Side-chain changes in a minibinder against a Bradyrhizobium multi-ubiquitin domain-containing protein

A loop glutamate stands out at this site because its backbone hydrogen-bonds directly to the backbone of the starting binder. It belongs to the target, a multi-ubiquitin domain-containing protein from Bradyrhizobium. All structures and binding changes here are computed predictions, not measurements.

Target sequence: MSEAGKIDVKVRYPEDDDKLHDHKVHRDETLGSFKSRVLVAFGLTEGVDEKGELITFGLFHEHKALKEPETLGSVAGDADELHLKLERQRHYFFYKKHEIRSATPTATGARIKAMIKAVDPDFDLSHTLIEEGHGHGEDKVIEDGQIVSLKVDSAHPVKHFFSKPPTNFGAR

Starting binder, 64 residues: QFFDVSEKEREFYFQRIVELLKEMGLSDEFIEEAKEEMLYYSVVELVMLYMEVRAEVEARKAAQ

Predicted structure:
């Protein structure tokens, strides 16, 4: 590739407050491949940590999360320089005051109830699980088989759950 | 070692997850939303998601 096919990419990692100045990068390189090199440079690893919580990292451009299979050239357009943010992603949710960590990026409604019961023994597994709405959003019923994302970063606010007794048919 | 290795690995888990979600009988709308969200997932996340969804499918079969 010629020099004209490269971009100067600068990556900031807020939790360390250090800036990474990369070399010129091919426009055809994917965000996922580039991120892997960035993580090595910062000494960071994705995976389940000592507390049993999945930790991953995402690249952001102008407050928008970037897709792993997209290329740096697609993000840059005509620009010769990109400024990206590397952001640490947690995986957890709240039930009442309990912060509950997850080793997986998602969980079923039934799994979420089981995780709640593990920290709140009084929790009734037969109750309906409800995800609190954000802002103008409505509360959502979460069915036992429904898969819920637990990722938390600047584009994914942490989820808060509560429960209600089952409705009419469970009264018998 | 190989640029293609992570892309192949990513594609493998992506497709296997979609197949498992269909087996669970989830709506087409939910599956399309999941596919869009998975474009932001690392290979590590896809591996973990695959294991979770596969375990759920197996648990449902065992409860039948």
């Amino acid at each position: 590739m010629s020099e004209a096919g490269k971009i100067d990419v600068k990556v900031r990692y807020p939790e360390d407050d250090d800036k990474l100045h990369d070399h010129k990068v091919h426009r055809d390189e994917t965000l996922g491949s580039f991120k892997s090199r960035v993580l090595v440079a910062f000494g960071l690893t994705e995976g389940v940590d000592e507390k049993g919580e999945l930790i991953t990292f995402g690249l952001f451009h102008e407050h928008k999360a970037l897709k792993e299979p997209e290329t740096l050239g697609s993000v840059a357009g005509d620009a010769d320089e990109l400024h990206l943010k590397l952001e640490r992603q947690r995986h957890y949710f709240f039930y009442k005051k309990h912060e509950i960590r997850s080793a997986t990026p998602t969980a079923t409604g039934a799994r979420i109830k089981a995780m709640i019961k593990a920290v709140d023994p009084d929790f009734d597994l037969s109750h309906t699980l409800i995800e609190e709405g954000h802002g103008h959003g409505e509360d959502k019923v979460i069915e036992d088989g429904q898969i819920v994302s637990l990722k938390v970063d600047s584009a994914h606010p942490v989820k808060h759950f509560f429960s209600k007794p089952p409705t009419n048919f469970g009264a018998r | 070692q190989f640029f293609d290795v992570s892309e192949k690995e990513r594609e493998f888990y992506f497709q296997r997850i979609v197949e498992l979600l269909k087996e669970m009988g989830l709506s087409d709308e939910f599956i399309e939303e999941a596919k869009e969200e998975m474009l932001y997932y690392s290979v590590v996340e896809l591996v973990m998601l695959y294991m979770e969804v596969r375990a759920e499918v197996e648990a449902r079969k065992a409860a039948q």

That glutamate is target E68, and its partner is L39 on the binder's second helix. Nearby, binder Y40 lies along target A65, L66 and K67. The third helix runs past target T56, K151 and the stretch from T104 to T108, while the first reaches target E68 and I147.

Round 1. What E33Q/Y41F does, basically, is leave predicted binding about as it was. Binder position 33, on helix 2, has no lasting contact either way. At loop position 41, phenylalanine keeps the tyrosine's contact with target P105 and adds T106, which suggests the hydroxyl is dispensable. The starting design remains the current lead.

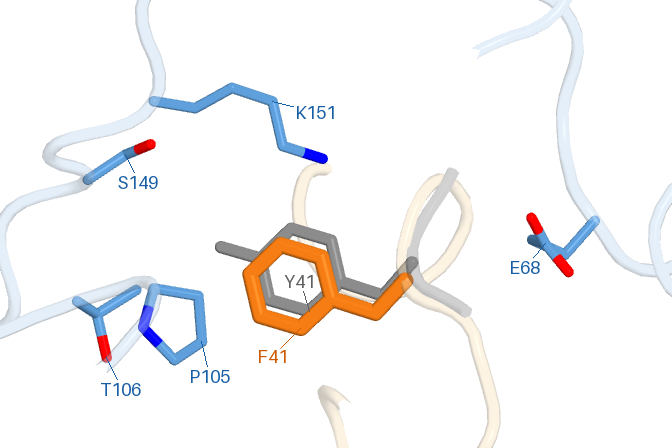
Y41F near target P105, T106 and K151, with the old side chain gray, the new one orange and target residues blue. Throughout, dashed lines are the polar contacts of just the one model drawn; some don't hold up in repeat predictions, and the text doesn't count them.

Round 2. E52D/E56W, compared with the current lead, produces looser predicted binding. On helix 3, the shorter D52 gives up target T104 and only grazes T106, A107, T108 and R111. W56 keeps target T108 and adds G145, while binder Y41 loses target P105. Either shorter reach or added bulk could be responsible, and both changes are dropped.

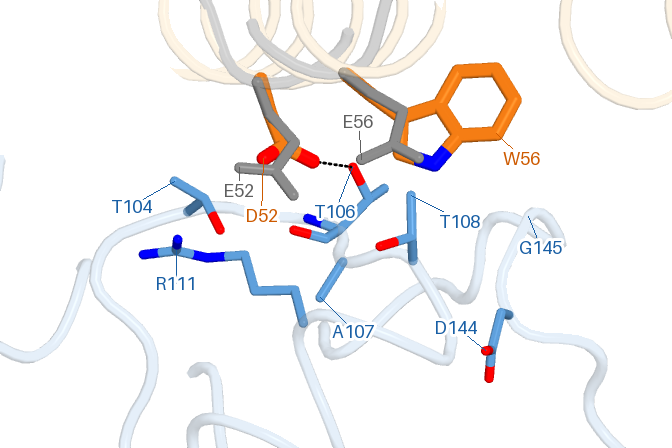
E52D/E56W beside target T104, T108, R111 and G145.

Round 3. Here's what Y40W/E45K does to this binder: it sharply lowers predicted affinity. The variant cannot be placed reliably, so its contacts are unknown. In the current lead, E45 on helix 3 rests on target T56 and forms a salt bridge with K151. A lysine there would plausibly repel K151, though the larger ring at binder position 40 may also hurt.

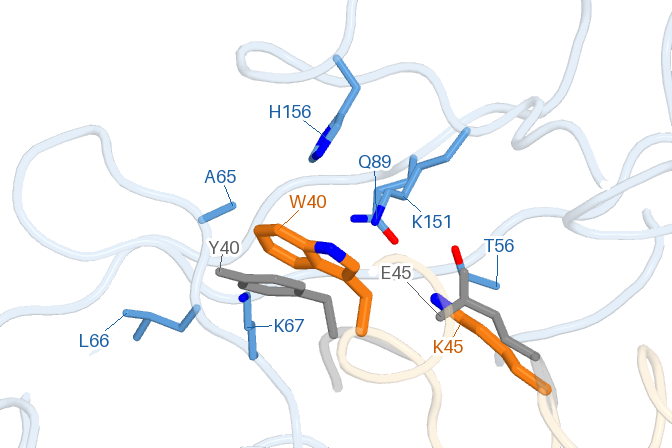
Y40W/E45K with target T56, A65, L66, K67 and K151.

Round 4. Today's entry is E36D/E56N. Predicted call: reduces binding. On helix 2, D36 loses the salt bridge that E36 makes with target K67, and on helix 3, N56 only skims target T108. Binder M48 picks up target L54, but both new side chains appear too short for their old partners. The current lead stands.

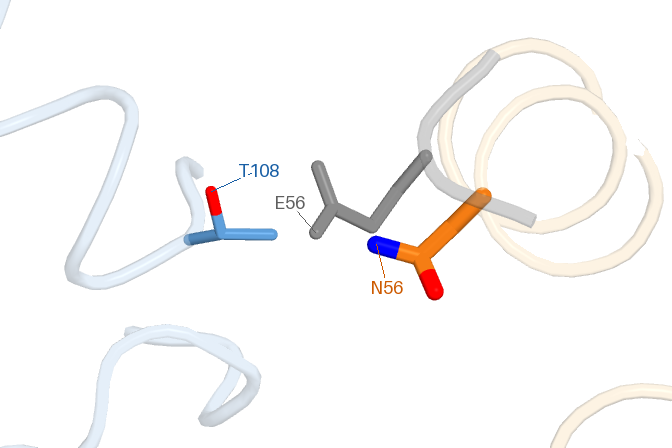
E56N next to target T108.

Round 5. Relative to the current lead, D4S/M51R is predicted to bind better. Neither loop position 4 nor helix 3 position 51 holds a steady target contact, before or after. Elsewhere, binder E7 gains a hydrogen bond to target T30, and binder S42 loses one to target E46. That trade does not clearly explain the gain. Both changes carry forward.

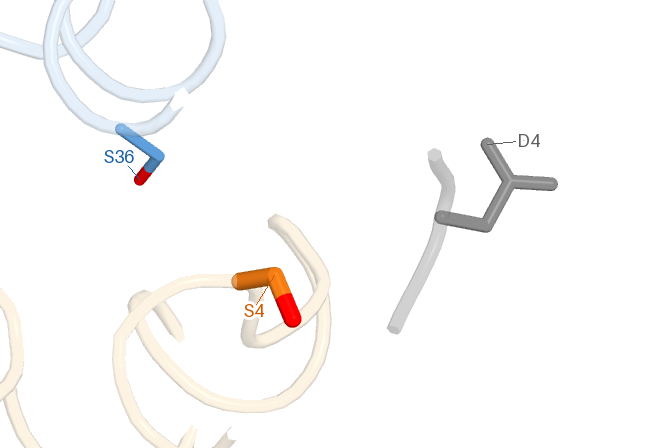
D4S near target S36, with the old binder laid onto the new pose.

Round 6. What F3S/Y40W does, basically, is cut predicted binding by a large margin. S3, in the opening loop, brushes target S33. W40 keeps target A65, L66 and K67 and adds a hydrogen bond to the A65 backbone, while binder R60 loses its bond to the target G145 backbone. These contacts hardly account for the drop. Y40W now appears in two large losses, making it suspect, although it is never tested alone.

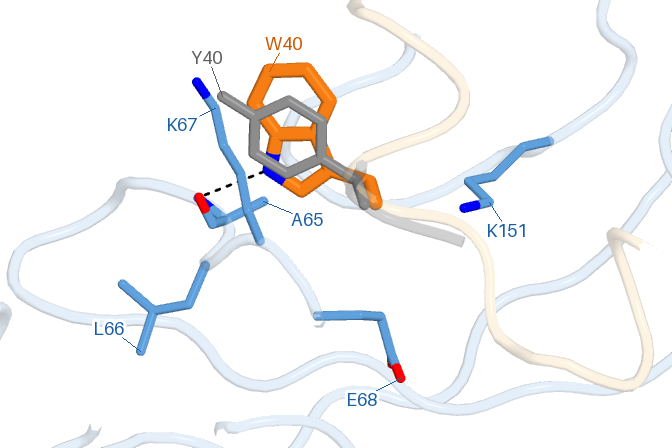
Y40W against target A65, L66 and K67.

Round 7. M24H/M48F, set against the current lead, gives looser modelled binding. On helix 1, H24 loses the methionine's contact with target I147. On helix 3, F48 trades target L54 for T104 and P105, while binder Y41 shifts from target P105 to T106. Uncovering the hydrophobic I147 is one possible cost, and rearrangement around P105 is another. Neither change is kept.

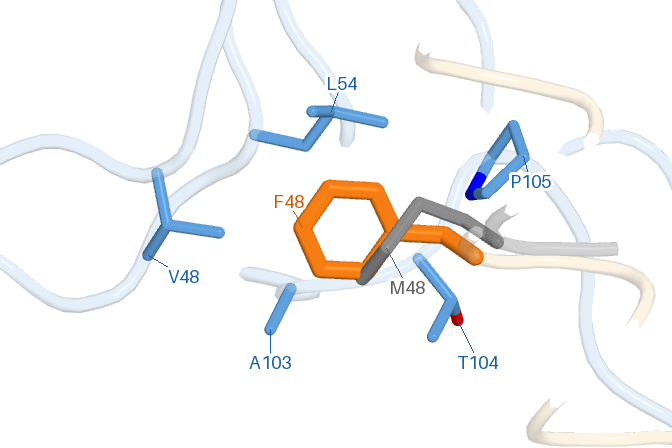
M48F among target L54, T104 and P105.

Round 8. Here's what L49V/E52Y does: it lowers computed affinity. Both positions are on helix 3. L49 sits against target T106, whereas the smaller V49 scarcely reaches P105 or T106. Y52 leaves target T104 for R111. A thinner hold on the T104 to T106 stretch is a reasonable inference, and valine is also a poorer helix former.

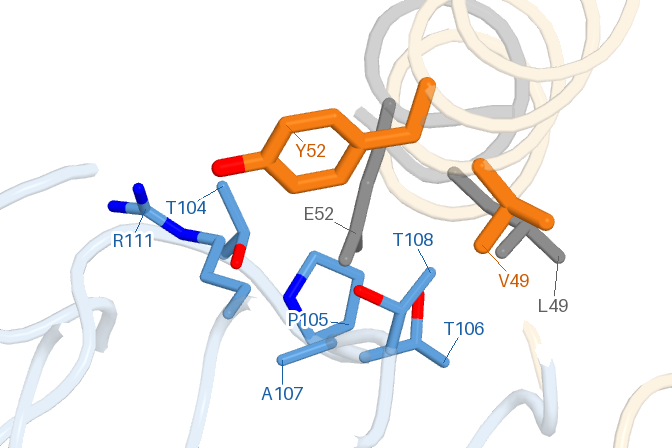
L49V/E52Y facing target T104, P105, T106 and R111.

Round 9. Today's pair is S6Y/E45D. Predicted call: enhances binding. On helix 1, S6 has no stable partner, but Y6 lies across target G32, S33 and S36 and hydrogen-bonds to E68. Such small residues plausibly leave room for a flat ring. D45 keeps target T56 and the K151 salt bridge and adds P105. Either change may contribute, and both enter the current lead.

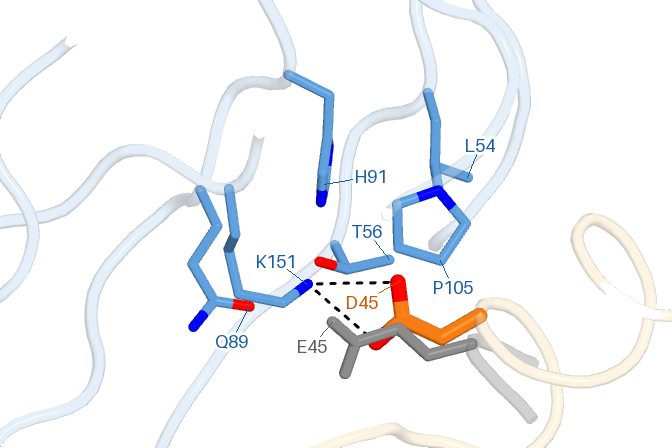
E45D beside target T56, P105 and K151.

Round 10. Relative to the current lead, F30L/D45E is expected to bind far worse. On helix 2, F30 covers target E143, G145 and Q146, of which L30 retains only Q146. E45 has the same partners as D45, but binder Y41 loses target K151 and binder L26 loses target I147. The missing ring is the more visible cause, though the longer acid may also fit less well.

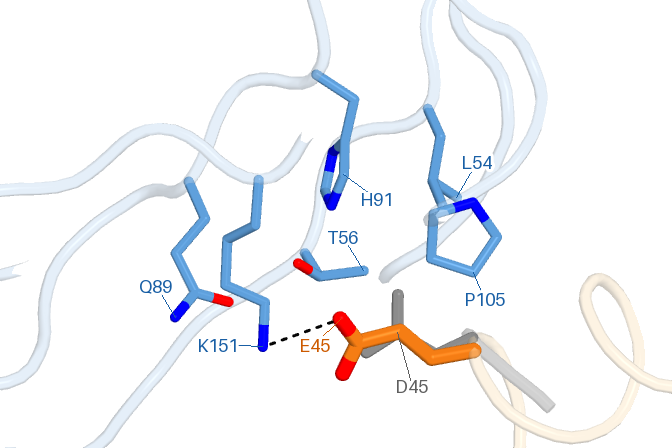
D45E with target T56, P105 and K151.

Round 11. What E7D/L49M does, basically, is boost predicted binding. On helix 1, D7 preserves the packing and hydrogen bond with target T30. M49 spans target P105 and T106, where L49 in the current lead meets only P105, so methionine's flexible reach may help. The gain comes despite some lost contacts, including a salt bridge from binder E52 to target R111. Both changes are kept.

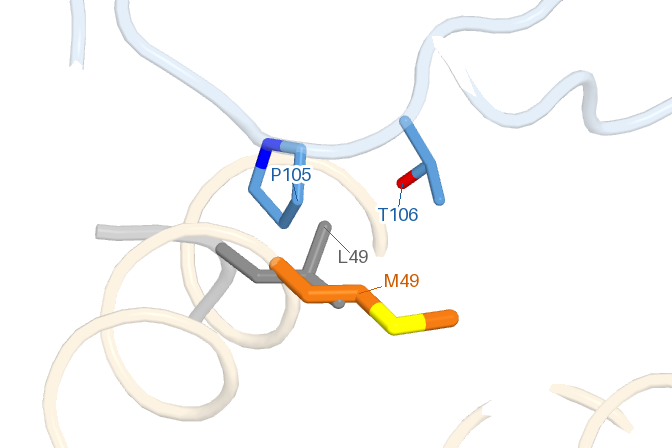
L49M against target P105 and T106.

Round 12. Q1L/R60N, compared with the current lead, produces roughly equivalent predicted binding. Q1, at the chain's start, only grazes target D28, as R60 on helix 3 does target G145. Neither replacement holds a contact, so these fringe interactions seem to matter little. The current lead is unchanged.

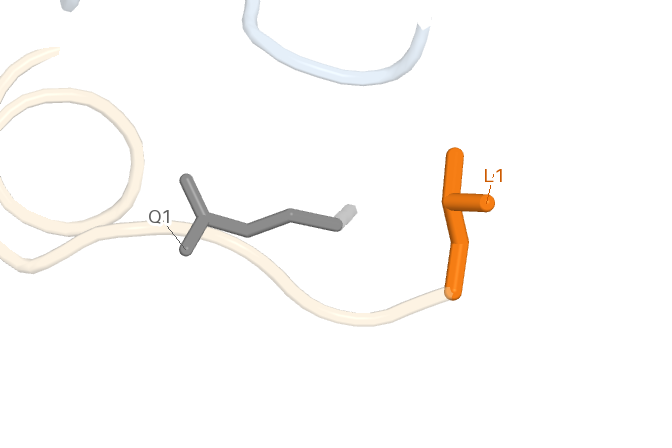
Q1L, with the old binder laid onto the new pose and no target residue close enough to draw.

Round 13. Here's what S4L/M48Y does to this binder: it keeps modelled affinity about level. In the current lead, S4 hydrogen-bonds to target S33, a bond that L4 loses. Y48 keeps target T104 and extends to V48 and L54. The extra packing may offset the lost bond, or both may be minor. The pair is not adopted.

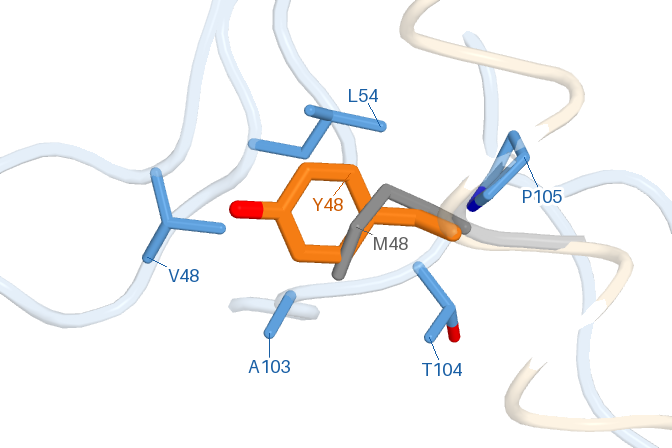
M48Y among target V48, L54 and T104.

Round 14. Today it is L21I/E52M. Predicted call: does little to binding. On helix 1, isoleucine meets target I147 just as leucine does. M52 keeps target T104 and adds T106 and A107, with no evident benefit. A charge at binder position 52 appears unnecessary, and the current lead stays.

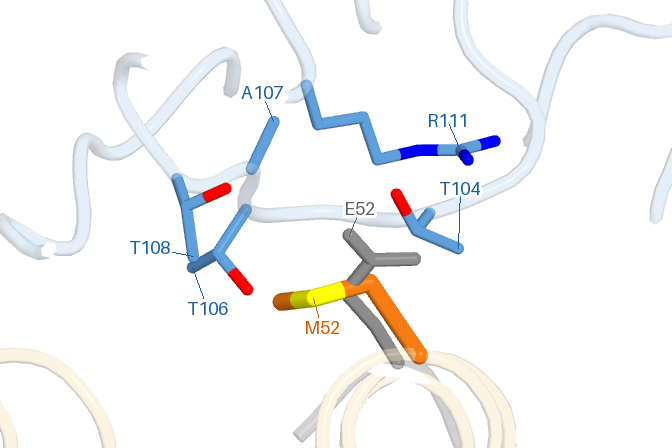
E52M along target T104, T106 and A107.

Round 15. Relative to the current lead, L39F/E52Q is predicted to bind about the same. F39 keeps target K67, adds P69 and preserves the backbone bond to E68, which needs no particular side-chain atoms. Q52 rests on target T104 as the glutamate does. Neither change carries forward.

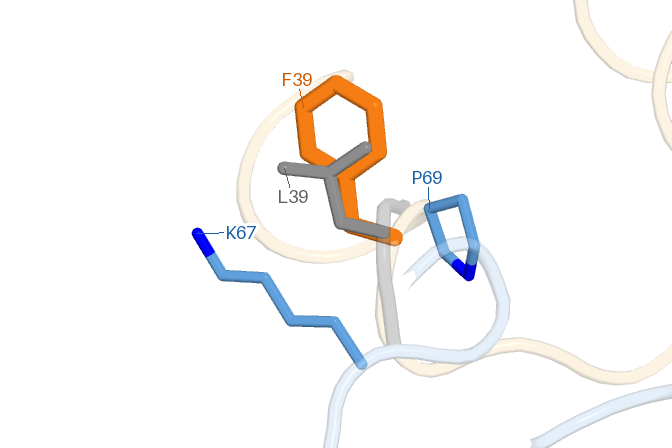
L39F beside target K67 and P69.

Round 16. What M48V/E52D does, basically, is leave computed binding near where it was. V48 keeps target T104 and adds P105, while D52 keeps T104 and forms a salt bridge with target R111. Tolerance of aspartate here hints that E56W is the liability in round 2, although the surrounding sequence differs. The current lead holds.

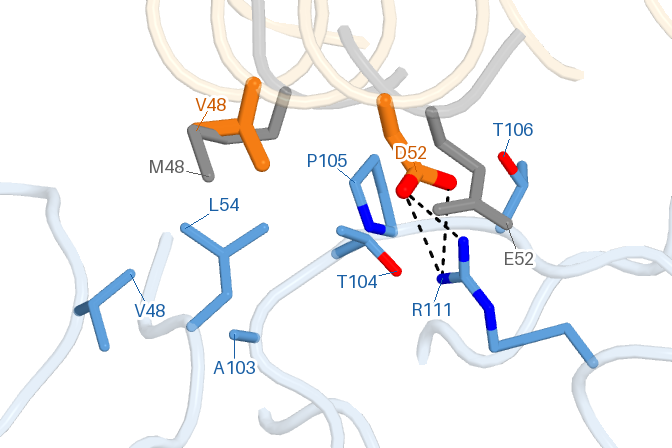
M48V/E52D near target T104, P105 and R111.

The best design overall comes from round 11. It carries D4S/S6Y/E7D/E45D/L49M/M51R and is predicted to bind far better than the start, with a confidently modelled interface.

Final binder: QFFSVYDKEREFYFQRIVELLKEMGLSDEFIEEAKEEMLYYSVVDLVMMYREVRAEVEARKAAQ

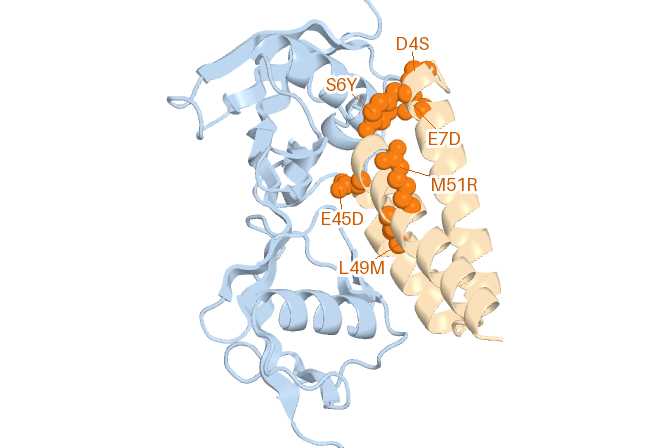
The whole final complex, with the target pale blue, the binder pale orange and side chains that differ from the start as orange spheres.

The predictions favor acids opposite the target's lysines: glutamate at binder position 36 for K67, and aspartate at 45 for K151. They favor a tyrosine at binder position 6 over target G32, S33 and S36, an acid at 7 bonding to target T30, and a long hydrophobic side chain at 49 across target P105 and T106. They also favor keeping binder F30 and Y40, an aromatic ring at 41, hydrophobic cover for target I147, and the backbone bond from binder position 39 to target E68. Binder positions 48 and 52 accept several side chains, and extra contacts there bring no clear gain.

The predictions argue against tryptophan at binder position 40, lysine at 45 and leucine at 30, each part of a large loss. Shorter side chains at 36 and 49, histidine at 24, and tryptophan or asparagine at 56 accompany plain losses, as do phenylalanine at 48 and tyrosine at 52. Because every round changes two residues, each single-position preference remains an inference.